# A minibinder for a LytR/CpsA/Psr C-terminal domain

The surface this binder covers consists mostly of two loops, bordered by short stretches of strand and the start of a helix. It belongs to a LytR/CpsA/Psr regulator C-terminal domain-containing protein from Pseudonocardiales, and the sequence shown may be just one domain. Every structure and outcome here is a computational prediction, not an assay result.

Target: MAAPAPAPSGGGNGGSAARAGGGGTSVTQVPLRVYNNSTISGLATRAADDFRRAGWPIDEIGNYPHGIIPTTTVYYRPGTDEEAPAKALAERFGMRANPRFEGLQHATPGIIVIVTSDYGR

Starting binder, 63 residues: NKLLEKIIEKTKKKFKKAKSKKAKEKVIKEFEKEIKIHAKNKKERLYLLQALIQFIQALNPDV

Folding the sequences together gives this model.
Amino acid sequence: MAAPAPAPSGGGNGGSAARAGGGGTSVTQVPLRVYNNSTISGLATRAADDFRRAGWPIDEIGNYPHGIIPTTTVYYRPGTDEEAPAKALAERFGMRANPRFEGLQHATPGIIVIVTSDYGR
Amino acid sequence: NKLLEKIIEKTKKKFKKAKSKKAKEKVIKEFEKEIKIHAKNKKERLYLLQALIQFIQALNPDV
Repeated sequence: MAAPAPAPSGGGNGGSAARAGGGGTSVTQVPLRVYNNSTISGLATRAADDFRRAGWPIDEIGNYPHGIIPTTTVYYRPGTDEEAPAKALAERFGMRANPRFEGLQHATPGIIVIVTSDYGR
Repeated sequence: NKLLEKIIEKTKKKFKKAKSKKAKEKVIKEFEKEIKIHAKNKKERLYLLQALIQFIQALNPDV
């Protein structure tokens, strides 16, 4: 699943780097793990493709069968380098951004997106 | 809700006993109908939907 994203292309994340101090890296350099919490087959893959086209690298695509996440949400560890990129992704795609809940506390570092049936309307 | 728990338990047993993908799909379709019939409010619908997601992802792990 680790297809090489074109991470060092001079592409879309260079345009704003001069103004933000928090990110010596652009908000699109933190890779995403994308999980499907819905009955819609292929939803996480489609969402990951959308995020990849927008410049976010994808680390993993999987299923999340543990409960119901009410609205597609981008999860980050607060106060870490995940927070600004997670909020940027959420703003770009009209998703919610929240700190990790307790069920995600033990996941390795990185941004976790759990997509639900409301993704893409 | 003991009725909803019994519906889930019955569906789990049928799903486990079904030996083909088509038989498992039939069990899932029947469970979808049970959701429409028995879930009286949003809370009950979400409770059954969680189980539906688990059945679907067990049958078809395509993400």

The binder's third helix lies across the target loops containing S38 and T39 and running from P65 to I68. Its C-terminal tail reaches the target's N36, S41 to A44, and I61 to N63. Each candidate edits the running best, initially the starting binder, and is compared with it.

## The third helix and its surroundings

What happens when I53N in the third helix is paired with V63L at the tail's tip? The predicted effect is strongly negative. The binder's I53 originally rests against target S38. Its V63 nestles against target I61 and G62 while hydrogen-bonding through its backbone to target N36, L43 and A44. The candidate has no reliable pose, so new contacts cannot be read, and either edit could be responsible.

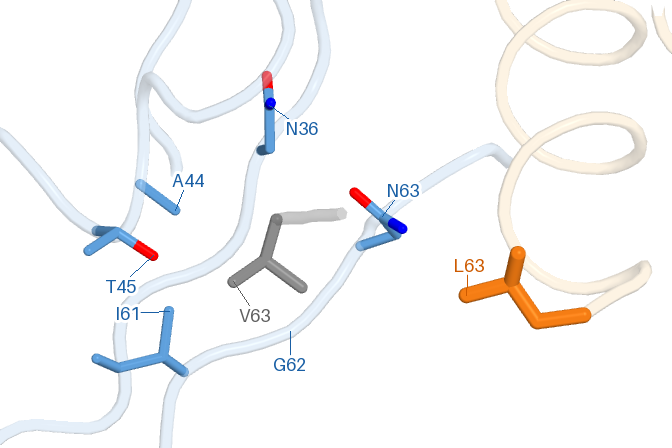
V63L overlaid on the earlier design's pose near target N36, A44 and I61, with the old side chain gray, the new one orange and target residues blue. Here and below, any dashes link polar atoms that lie close in one sampled model; some don't hold up in repeat predictions, and the text doesn't count them.

How do I53E and Q57F fare together in the third helix? The modelled interface deteriorates sharply. The binder's Q57 normally hydrogen-bonds to target N63 and to the backbone of target N36 and S38, which a phenylalanine side chain cannot do. Glutamate also puts a charge where isoleucine packed. Either change could explain why no convincing placement emerges.

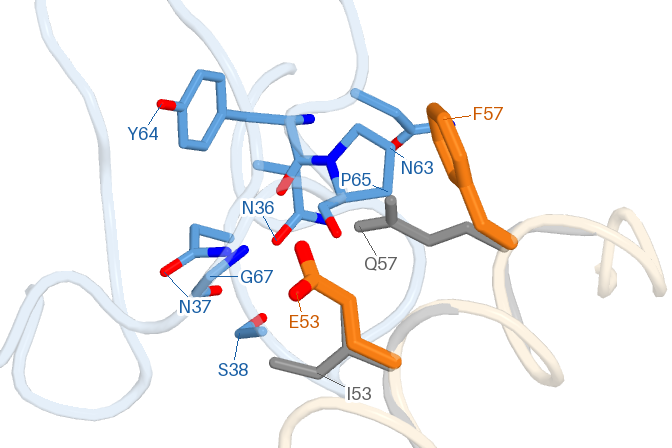
I53E and Q57F overlaid on the earlier design's pose, beside target N36, S38 and N63.

What does K12Y do in the first helix? It is expected to hurt. Neither lysine nor tyrosine keeps in touch with the target, and the only contact change is added packing of binder Q57 on target P65. The contacts do not explain the decline.

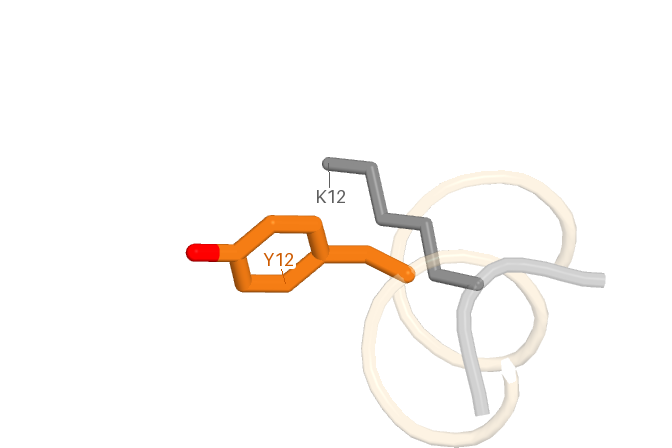
K12Y, with no target residue near enough to be drawn.

What follows from L52F and Q57I in the helix, with D62E in the tail? The candidate is predicted to bind far more weakly, and its position is uncertain. The binder's L52 originally leans on target T39, while D62 only grazes target S41, G42 and N63. Isoleucine removes the hydrogen-bonding amide at binder position 57, a plausible cause, though the other edits add bulk and may contribute.

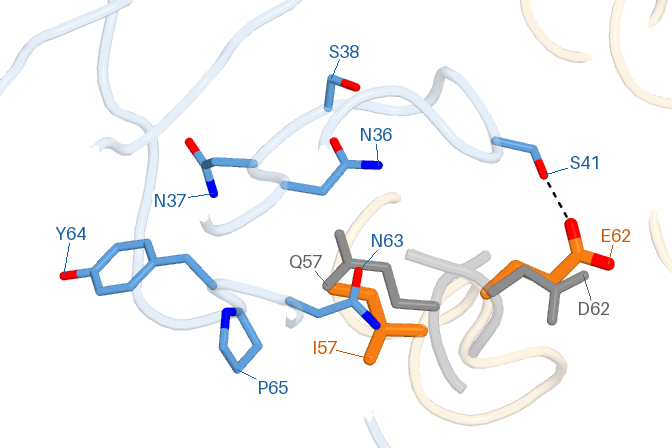
Q57I and D62E near target N36, S38, S41 and N63.

How does I53F perform alone? The modelled interaction gets much weaker, with no dependable pose. Phenylalanine is hydrophobic like isoleucine, so the spot against target S38 seems to need a particular shape as well as a nonpolar side chain.

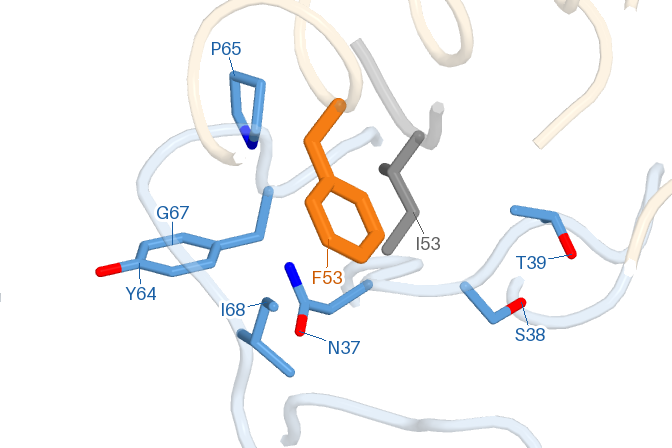
I53F among target N37, S38, T39 and P65.

What comes of L49M in the helix and P61V in the tail? The pair is expected to hurt badly. The binder's L49 originally packs against target I68, and the backbone of its P61 hydrogen-bonds to target N63. Valine keeps that backbone carbonyl but lacks proline's rigid ring, so the tail may loosen. With no settled pose and both edits present, that remains a guess.

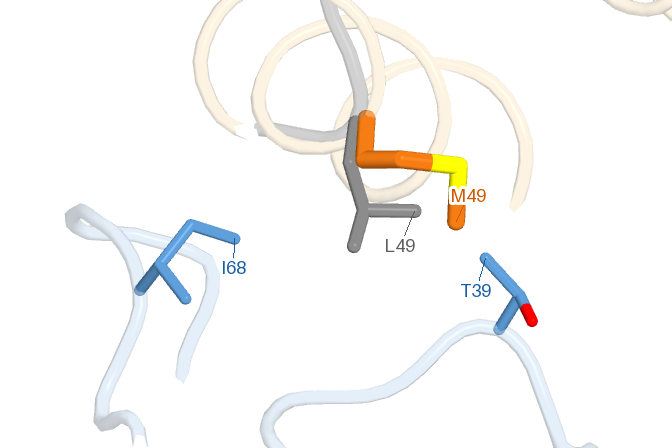
L49M overlaid on the earlier design's pose, near target T39 and I68.

## The helix flanks and the tail

What is the effect of Q50N and L52Q in the third helix? Predicted binding is essentially unchanged. The binder's N50 keeps glutamine's packing on target G67 and I68 and adds a hydrogen bond to the G67 backbone. Its Q52 touches target T39 as leucine did, while its Q54 stops packing on target P65. Gains and losses may cancel, and the starting binder remains the running best.

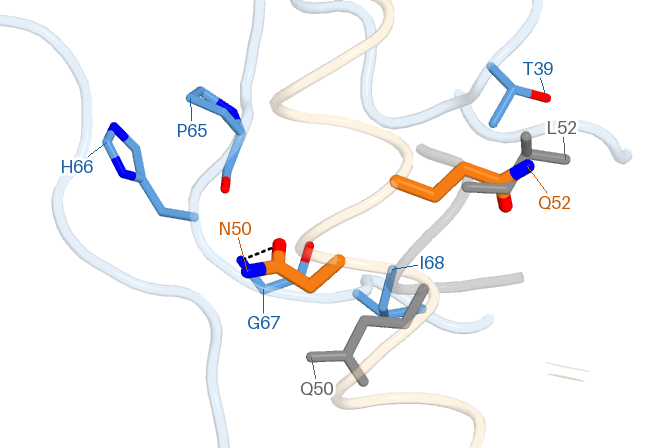
Q50N and L52Q with target T39, P65, G67 and I68.

What does V63L do by itself? The modelled interface deteriorates, and the binder's placement becomes doubtful. Leucine reaches farther than valine and may crowd target I61 and G62, disturbing the tail's backbone hydrogen bonds. The decline is milder than when I53N accompanied it, suggesting that I53N carried its own cost.

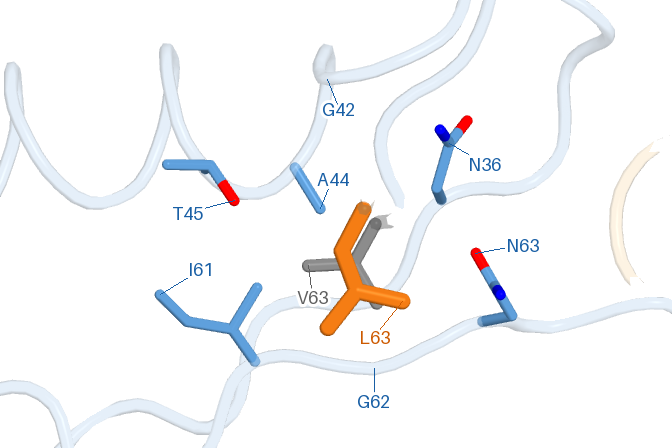
V63L surrounded by target N36, A44, I61 and G62.

How does K12Y fare alongside the third-helix edits L49Q and Q54H? The predicted effect is heavily negative, and no trustworthy pose remains. The binder's Q54 originally packs on target P65 and hydrogen-bonds to its backbone, a geometry that histidine's ring may not reproduce. However, K12Y is already unfavorable alone, and L49Q changes the partner of target I68, so the blame cannot be divided.

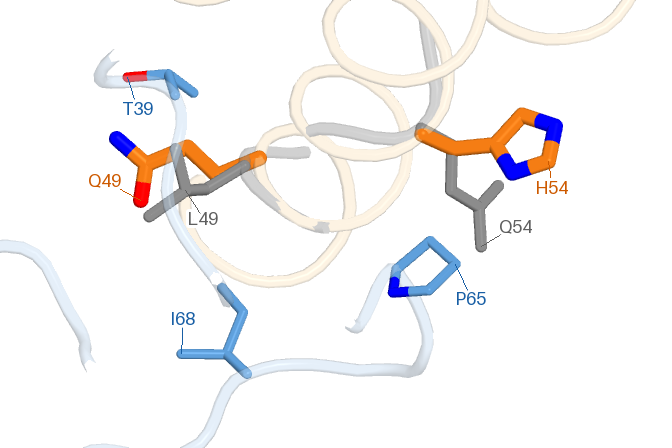
Q54H and L49Q near target T39, P65 and I68.

What happens when L52Q is combined with Q57R? The candidate is predicted to bind more weakly and lacks a clear pose. Glutamine at binder position 52 was tolerated earlier, so suspicion falls on R57. Arginine donates hydrogen bonds, but it is longer and charged, and may not fit where glutamine bridges target N36, S38 and N63.

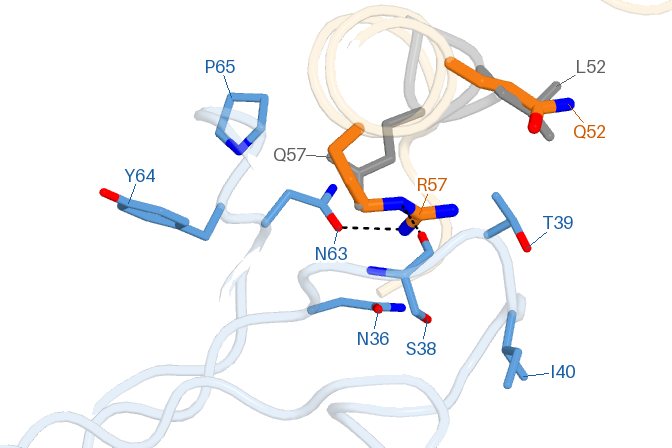
Q57R and L52Q beside target N36, S38, T39 and N63.

Where does Q50L alone lead? The modelled interface improves, and this candidate becomes the running best. Leucine covers target G67 and I68 as glutamine did, perhaps making a better nonpolar match to I68. The gain comes even though binder Q57 loses its hydrogen bond to the backbone of target S38.

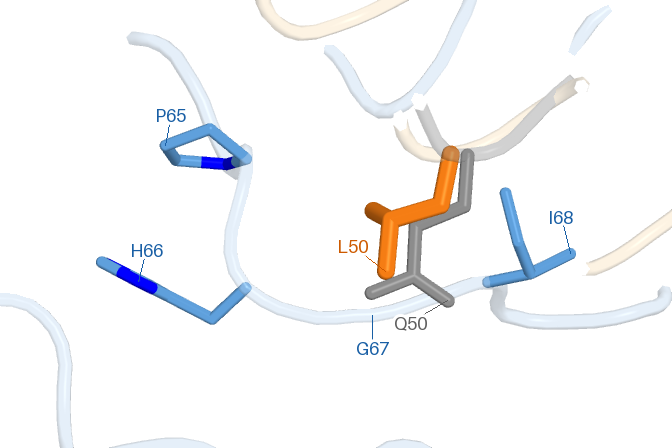
Q50L against target P65, H66, G67 and I68.

What do L46D and I56V, toward opposite ends of the third helix, do together? The modelled interaction gets stronger, and both edits join Q50L in the running best. The binder's D46 packs on target I68, which leucine only brushed, and the smaller V56 keeps isoleucine's contact with target T39. Binder Q57 regains its bond to the target S38 backbone, while binder V63 loses a backbone bond with target G42. The helix may sit slightly differently, but neither edit can be credited alone.

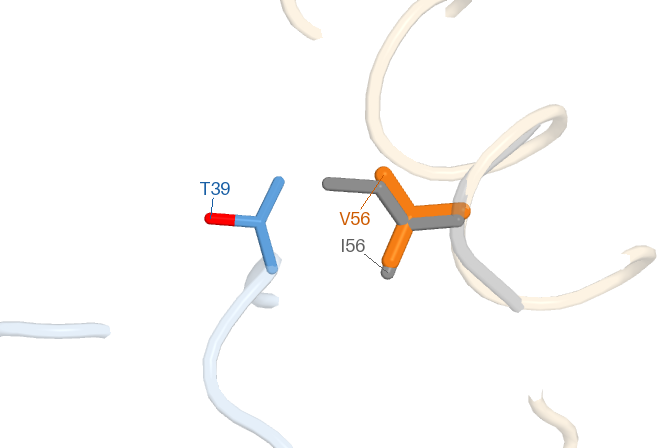
I56V beside target T39.

How are L50F and L52Y received? The candidate is predicted to bind much more weakly, with no credible placement. The leucines they replace lie against target G67 and I68 and against target T39, respectively. One or both aromatic rings may be too bulky for the helix to settle on these loops.

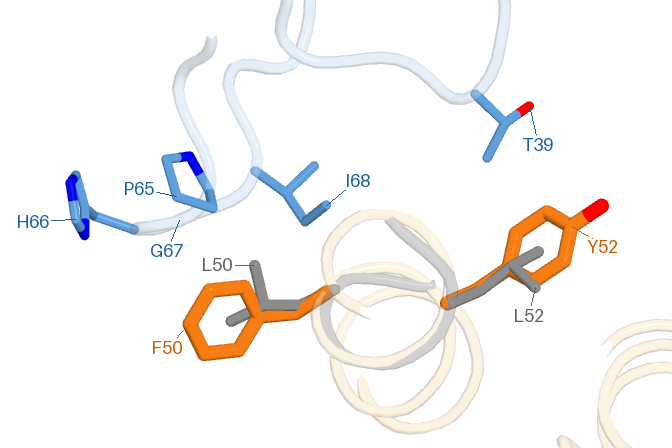
L50F and L52Y overlaid on the earlier design's pose, near target T39, G67 and I68.

## The tail and the contacts along the loops

What results from K21E in the second helix, L49Q in the third and D62N in the tail? The modelled interaction stays about the same, so the running best stands. Binder position 21 makes no lasting target contact either way, and Q49 packs on target I68 as leucine did. The binder's N62 forms a backbone hydrogen bond with target G42, which aspartate only skimmed, and its I28 reaches target T39. In exchange, binder D46 leaves target I68, and binder Q57 and P61 lose their hydrogen bonds to target N63.

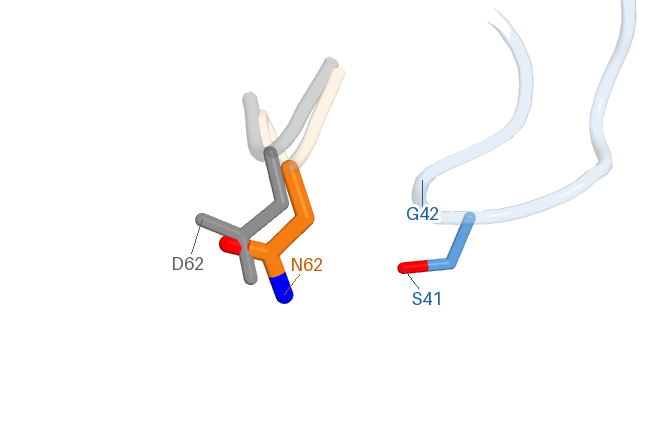
D62N next to target S41 and G42.

What about L50N and L52M in the helix, with V63A at the tip? The predicted effect is positive, and all three edits enter the running best. The binder's N50 retains leucine's packing and adds hydrogen bonds to the backbone of target P65 and G67. Its M52 only grazes target T39, where leucine packed, but binder I28 now rests there. Alanine keeps valine's contacts, and the backbones of binder D62 and A63 both gain hydrogen bonds with target G42. A smaller tip may let the tail lie closer, although its share of the gain is not isolated.

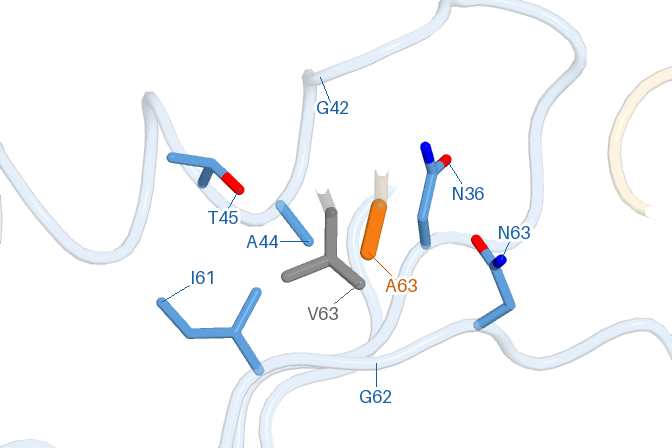
V63A among target N36, G42, A44, I61 and G62.

How does the tail respond to D62N and A63V? These edits are expected to hurt. Both binder positions lose their backbone bonds with target G42, and N62 bonds to target S41 instead. Binder Q57 also loses its hydrogen bond to target N63. Since D62N appeared earlier in a neutral candidate, valine's extra bulk is the likelier cause, consistent with the result for leucine here.

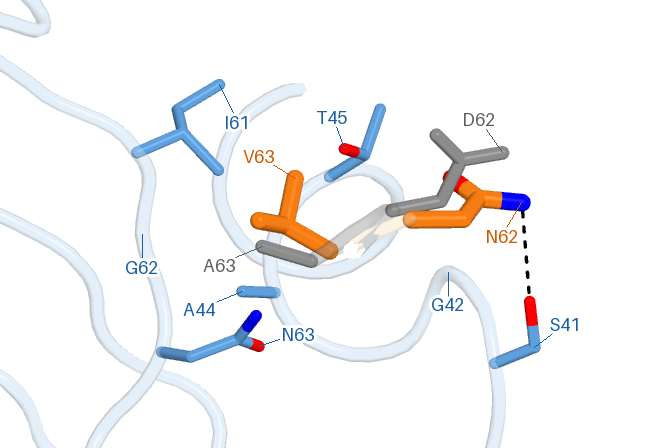
A63V and D62N near target S41, G42, A44 and I61.

What does L49T do in the third helix? Predicted binding holds roughly level, and the edit is not carried forward. Threonine packs on target I68 as leucine did, although binder I28 no longer packs on target T39, nor binder Q54 on target P65. Like the earlier glutamine, it suggests that this position can accept a polar side chain.

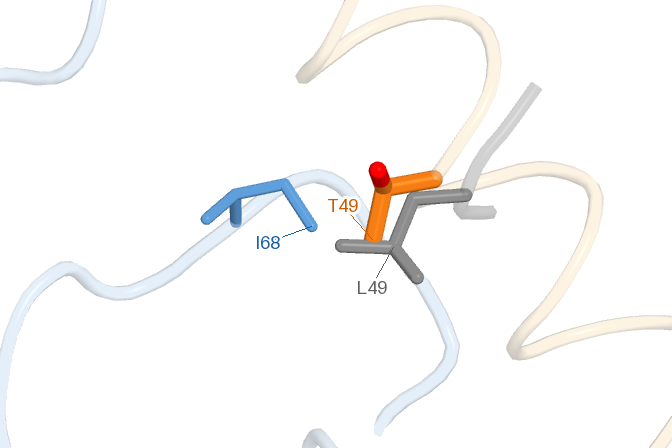
L49T beside target I68.

## The whole interface

The best design overall carries L46D, Q50N, L52M, I56V and V63A. It is predicted to bind far more tightly than the starting binder, and its interface is modelled with confidence.

Final binder: NKLLEKIIEKTKKKFKKAKSKKAKEKVIKEFEKEIKIHAKNKKERDYLLNAMIQFVQALNPDA

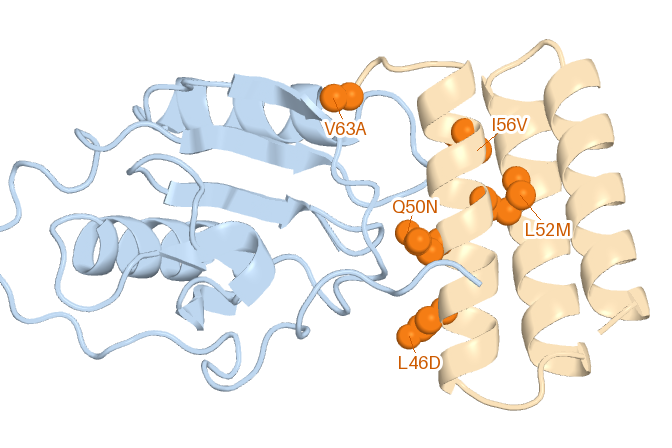
The final complex, with the target pale blue, the binder pale orange and the side chains that differ from the start as orange spheres.

The predictions favor a helix of modest-sized side chains that packs on the target's loops and hydrogen-bonds to their exposed backbone. At its center, keep binder I53 against target N37 and S38, and binder Q57 bridging target N36, S38 and N63. Every candidate replacing either fares worse, though only I53F is tested alone. Binder Q54 at target P65 also looks worth keeping, on thinner evidence.

The flanks appear more forgiving. Binder position 50 accepts leucine for packing on target G67 and I68, or asparagine, which also bonds to the loop's backbone. Target I68 tolerates leucine, glutamine or threonine at binder position 49, with D46 alongside. Binder V56 and I28 cover target T39.

In the tail, the predictions favor keeping binder N60 bonded to target S41 and binder P61 to target N63. The tail ends best in D62 and a small A63, whose backbones can reach the target's G42 to A44 stretch. Avoid leucine at that tip and tyrosine at binder position 12, and be wary of aromatic rings at binder positions 50, 52, 53 and 57.